# Mutating a minibinder against PncC

The target is nicotinamide-nucleotide amidohydrolase PncC.

Target sequence: MKQLIQLLIQRKLTIAVAESCTGGNLSALLTSESGSSAYFDRGFITYSNQAKIDMLGVKTETLKEFGAVSEQTAMEMVQGVIKKASTDIGVSITGIAGPKSDDTNKPVGMVCFGFYIDDKYFTAIENFSNQNRMQVVQSSVEFVTQILVAKLKKIGRLI

Starting binder sequence: DDLDEAWALARAVILENGRRETRITYYLRDLSEESVARYFPASSPVYAILVRAARDPRIGPTITFDNSGDGEATVTARIPDGVASERVRLR

The two are predicted to dock like this:
């Protein structure tokens, strides 16, 4: 997290996030250092399907066809973040932290991510097997941090 | 281009993190035949899919990397009327 914050400040980049299963934990760590208003714009805590629709414009058809925990939903969540916040970086997190899965085809610890960086979108899926609820949440935040650090090390200045 | 960036990200996450349960999906907007040839031989079914997309800007291809372990991944290229997969070495 400290390395990510340092890169955001150094490159003068802004970030906004959408969180479901992480419940605000990513936003809390991003704002854990003084001066976080330089890079952190906002967080959307879209815990329900209706919140994903209302706040981020996630399509009801996407939720019906693929469910809330899917690459398709994570993509629409991060697109909604960028549409609302116009930040340089966007992140979305939607997953199954447990202890129970609501879907017979999706295990506890399956987490889908959406990313926007360098004017491009991509998604990822991680399966944090054999982890409790708080471990899945923590592992999700750590994964976001790792992806963003890896991308920022390879990307030059945006300004 | 976008394929170069997707390959670099997959290497960073899959090789360096050692996680076997990682999937990464990239939407390829800027794609050239030269970049496709850099990663896939002309005999590859993935090559065929991606070259079609490189020649037609109306096609929006995706590429997915699923960790296979031991520095390898299953790469899947997808367009509206085609899909192809193969194992590749990310090293």

Every structure and every effect on binding described here is computed, not measured in an experiment.

## The loop before the first strand

Step 1 makes R19T+E21Q in the binder. R19 forms a salt bridge with target E126 and rests against target F128, while E21 lies against target N127. The predicted verdict on binding: improved over the starting design.

T19 has no lasting contact with the target, whereas Q21 stays against N127 and adds a hydrogen bond to it through its own backbone. Removing a negative charge near target E126 may help, but neither mutation is tested alone, so neither can take the credit. Both are carried forward.

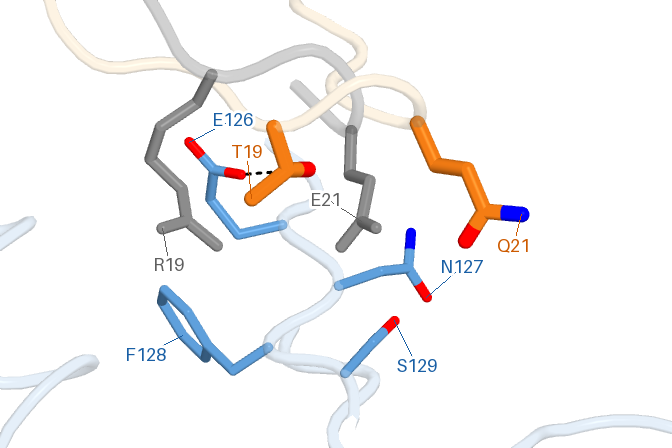
R19T+E21Q near target E126, N127 and F128, with old side chains in gray, new ones in orange and target residues in blue. Each close-up shows one of several predicted models, with close polar atoms joined by dashes; a bond that most other predictions lack is treated as absent in the text.

## The first helix and the neighboring strand

Step 2 makes V13M in the binder's first helix, where valine sits against the hydrophobic target residues F143 and I147. With V13M in place, predicted binding is weaker than for the best design so far.

Methionine keeps both partners and also reaches target Q146, while binder Y26 loses touch with target K120. The longer chain probably shifts the fit between the two proteins. Valine stays.

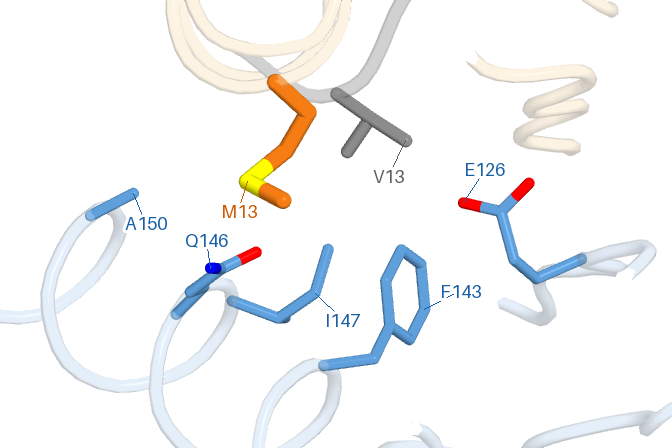
V13M beside target F143, Q146 and I147.

Step 3 makes N17Y+R23A. In the helix, N17 only grazes target E126 and Q146 at this stage. In the first strand, R23 forms a salt bridge with target E71, lies along target I125 and pairs with its backbone. If these mutations are made, the binder is expected to bind worse.

Y17 settles against Q146, and A23 keeps only the backbone hydrogen bond. Losing arginine's charge and long aliphatic stem is a plausible cost, though the tyrosine may contribute. The pair is dropped.

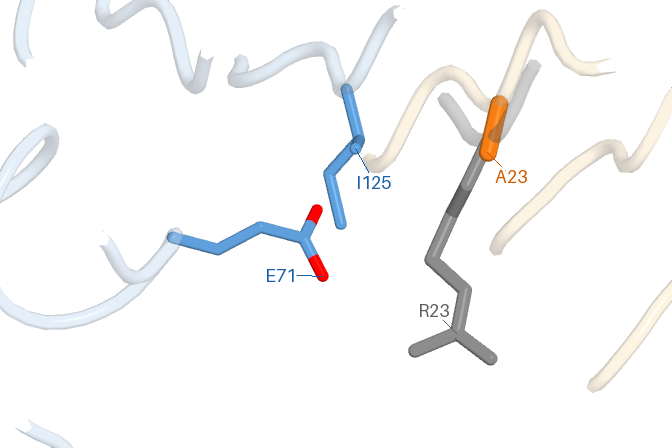
R23A beside target E71 and I125.

Step 4 makes V13W+T22W. V13 contacts target F143 and I147, and T22, in the strand, touches and hydrogen-bonds to target E126. The computed verdict is that binding is much worsened.

W13 contacts target F143, Q146 and I147, but W22 loses the hydrogen bond and hardly meets the target. Tryptophan is probably too bulky at one or both sites. That would agree with V13M, although the two effects cannot be separated here. Neither mutation is kept.

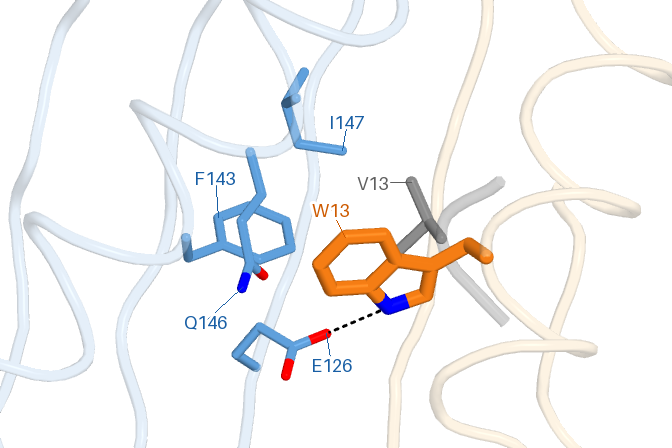
V13W among target F143, Q146 and I147.

Step 5 makes Y27P farther along the strand, where tyrosine leans on target M75. With Y27P in place, modelled binding is stronger than for the best design so far.

Proline contacts target F122 instead, joining binder L9 and Y26 around that aromatic ring. Its compact, nonpolar ring may suit this patch, and its restricted backbone may steady this end of the strand. Y27P is carried forward.

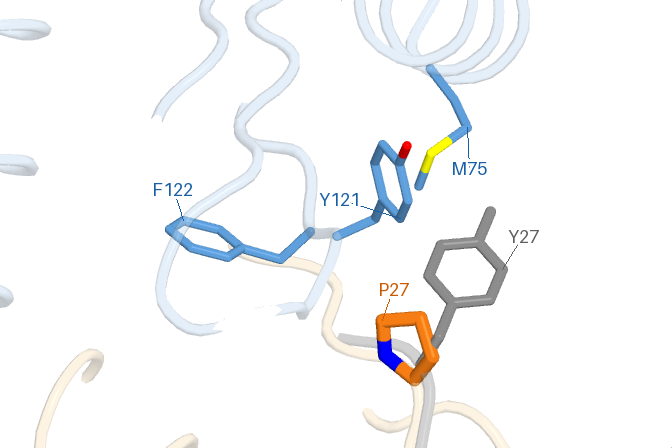
Y27P near target M75, Y121 and F122.

## The rim of the interface and beyond

Step 6 makes A8E+R20G. In the helix, A8 has no persistent partner on the target, while R20, in the loop, lies against target E126. With these changes, the binder is predicted to bind less well.

E8 gains a salt bridge with target K154, but G20 scarcely reaches E126, and binder N17 loses a hydrogen bond to target Q146. An exposed salt bridge often yields little because water competes for both charges, and glycine may loosen the loop. Either mutation could be responsible, and both are dropped.

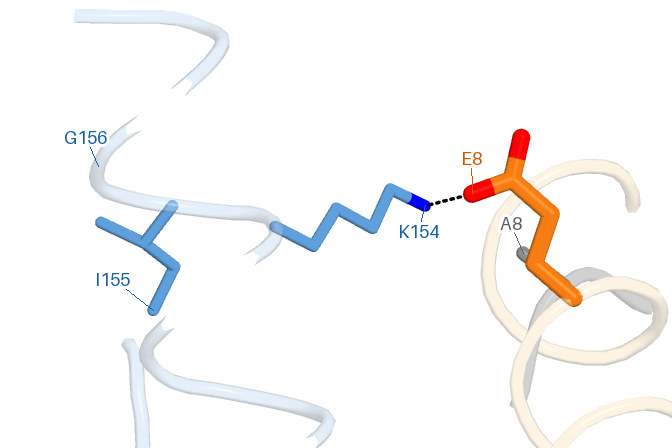
A8E beside target K154, I155 and G156.

Step 7 makes S68A in the binder's second strand, where serine makes no regular contact with the target. The predicted verdict on binding: improved.

Alanine does not engage the target either, and binder E5 loses its salt bridge with target K120. The contacts do not explain the gain; an effect on the binder's own fold is one possibility. S68A is carried forward.

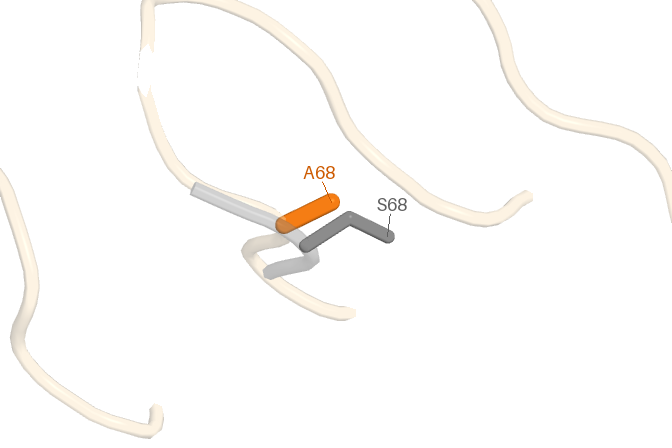
S68A, with no target residue near enough to be drawn.

Step 8 makes R11E+Y39F. R11, in the first helix, hydrogen-bonds to the backbone of target G156 and rests on target L158. Y39, in the second helix, has no stable target contact. With this pair in place, computed binding is weaker than for the best design so far.

Neither new residue holds on to the target. Glutamate is shorter than arginine and cannot donate a hydrogen bond to a backbone carbonyl, which probably costs the grip on this target loop. Y39F could also matter through the fold. The pair is set aside.

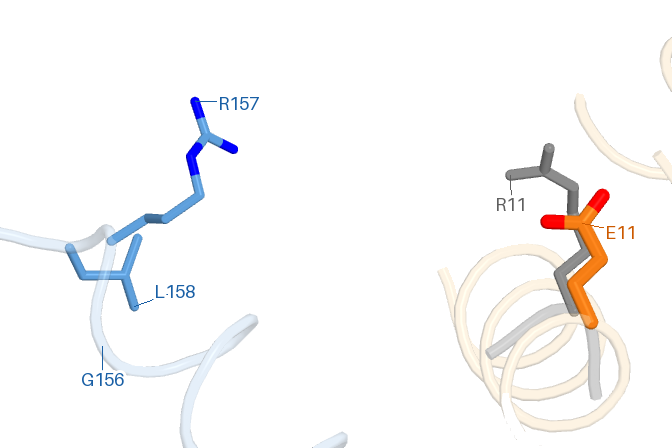
R11E beside target G156, R157 and L158.

## Around target F122 and the paired strands

Step 9 makes L9Y in the first helix, where leucine nestles against target F122 and K151. If L9Y is made, the binder is expected to bind far worse.

Tyrosine contacts target A150 and K151 and hydrogen-bonds to the backbone of K151, but it leaves F122. Binder V13 also loses target F143. The larger, more polar side chain seems to unseat the helix from its hydrophobic partners, a cost the new hydrogen bond does not repay. Leucine stays.

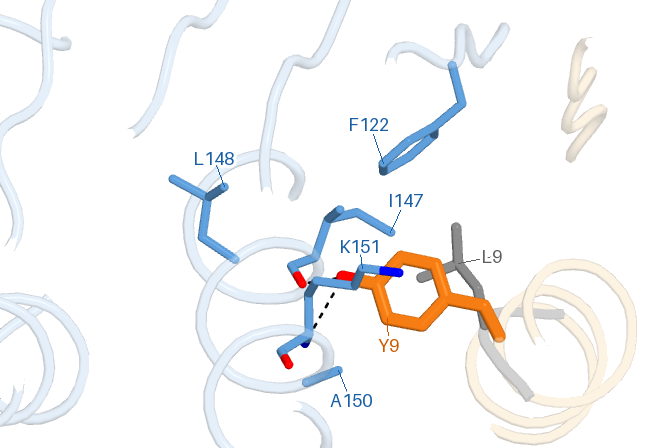
L9Y among target F122, A150 and K151.

Step 10 makes Y26A in the first strand, where the tyrosine lies across target K120 and F122. In the prediction, binding is worsened.

Alanine only brushes target Y121 and F122, and neighboring binder P27 loses its contact with F122 as well. The aromatic ring likely covers nonpolar surface that a methyl group cannot reach. Y26 is retained.

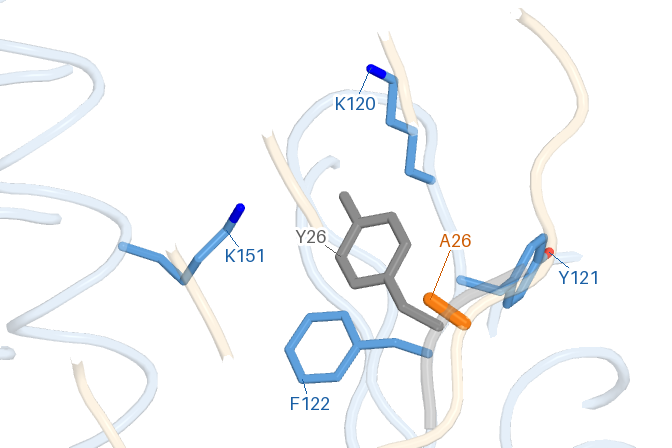
Y26A beside target K120, Y121 and F122.

Step 11 makes T25Y. The threonine hydrogen-bonds to target E71, and its backbone pairs with that of target T123. With T25Y in place, predicted binding is far weaker than for the best design so far.

The backbone pairing survives, but the bond to E71 is gone. Tyrosine also has a hydroxyl, yet probably carries it too far out to serve the same partner. Threonine, whose branched shape also suits a strand, stays.

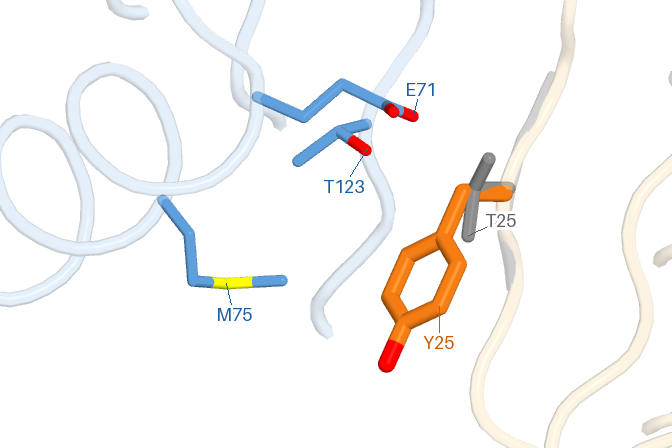
T25Y near target E71, M75 and T123.

## Polar and nonpolar sites along the first helix

Step 12 makes E5P near the start of the helix, where glutamate forms salt bridges with target K151 and R157. Given this mutation, the binder is predicted to bind worse.

Proline makes no sustained contact with the target. The loss of charge pairing is the simplest explanation, though proline, lacking a backbone amide hydrogen, may also disturb the helix. E5 is kept.

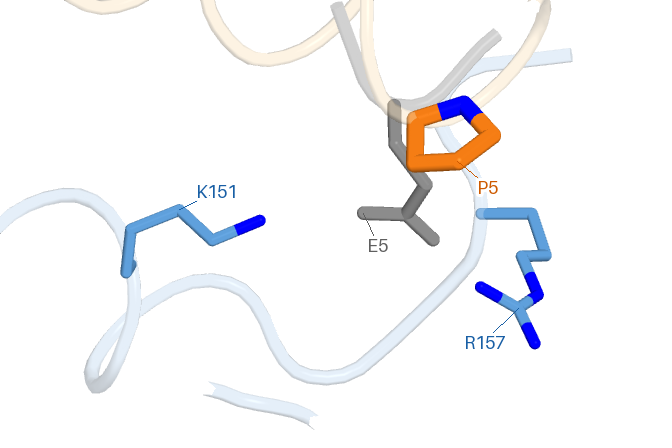
E5P beside target K151 and R157.

Step 13 makes E5Q+L9F, replacing the glutamate that pairs with target K151 and R157 and the leucine that touches target F122 and K151. The computed verdict on binding: greatly worsened.

Neutral Q5 forms no salt bridge and just skims target K120. F9 keeps leucine's partners and adds target I147 and A150, but binder V13 loses target F143, as it does with L9Y. Lost charge and an oversized ring may both contribute, so touching more residues need not mean a better fit. Neither mutation is kept.

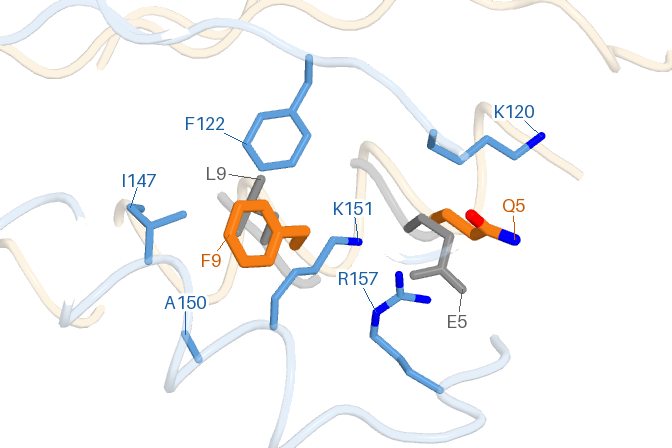
E5Q+L9F among target K120, F122, I147, A150, K151 and R157.

Step 14 makes N17D. In the best design so far, N17 hydrogen-bonds to target E126 and Q146. With N17D in place, modelled binding is about the same.

Aspartate holds neither bond, but contacts appear elsewhere: binder R11 with target G156, binder R20 with target F143, and binder Q21 with target S129. These may compensate, or the asparagine's bonds may simply be worth little. With no gain, N17 stays.

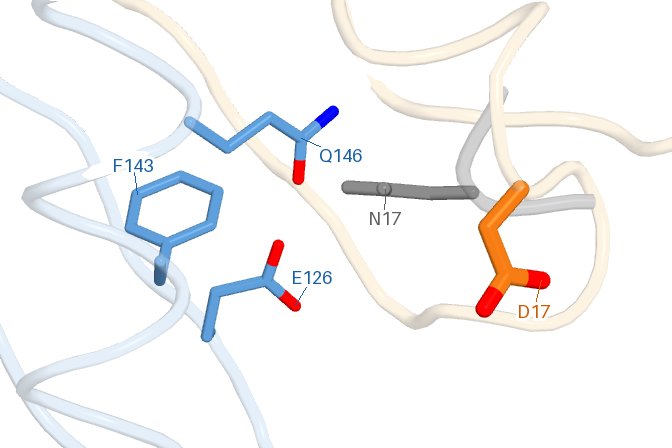
N17D near target E126, F143 and Q146.

Step 15 makes L9A, shortening the side chain that meets target F122 and K151. If L9A is made, the binder is expected to bind much worse.

Alanine loses both partners, and binder N17 loses its hydrogen bonds to the target. Taken with the aromatic replacements, this suggests a site with a narrow size preference, which alanine underfills and a ring crowds. The mutation is dropped.

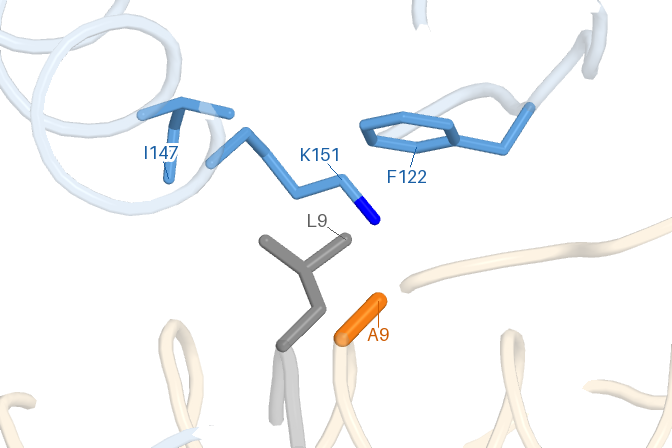
L9A beside target F122, I147 and K151.

## The whole interface

The best design overall carries R19T+E21Q+Y27P+S68A. It is predicted to bind far better than the starting design, and its interface is modelled with confidence.

Final binder sequence: DDLDEAWALARAVILENGTRQTRITYPLRDLSEESVARYFPASSPVYAILVRAARDPRIGPTITFDNAGDGEATVTARIPDGVASERVRLR

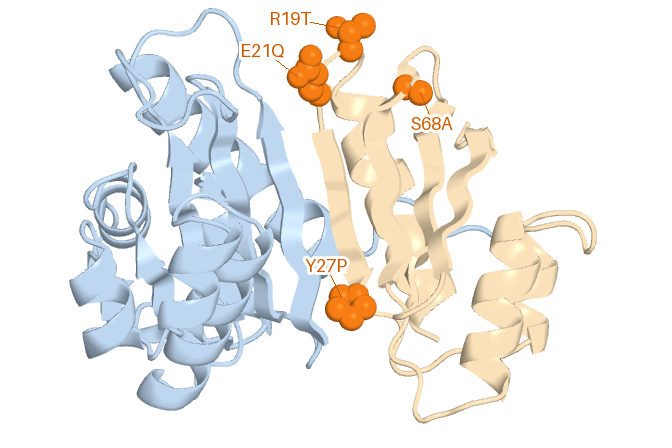
The final complex, with the target in pale blue, the binder in pale orange and the side chains changed by R19T+E21Q+Y27P+S68A as orange spheres.

Against PncC, the predictions favor a helix and a strand that present closely fitted nonpolar side chains. On the binder's helix, that means leucine at position 9 against target F122 and K151, and compact valine at 13 against target F143 and I147. On its strand, an aromatic residue at 26 and proline at 27 complete the cluster around F122.

They also favor backbone pairing of binder positions 21, 23 and 25 with target N127, I125 and T123, supported by polar side chains. Binder T25 and R23 offer a short hydroxyl and a positive charge to target E71, and binder T22 and R20 do the same for target E126. On the helix, acidic E5 meets target K151 and R157, and R11 reaches the backbone of target G156. Of these side chains, only T25 and E5 are tested singly, so the case for the others is less certain. Binder T19 with Q21 is preferred as a pair, A68 helps for reasons the contacts do not reveal, and position 17 accepts asparagine or aspartate.

The predictions argue against enlarging binder positions 9, 13 or 25, trimming 9 or 26 to alanine, and putting proline at 5. They also discourage trading the fit around target F122 and F143 for extra contacts nearby.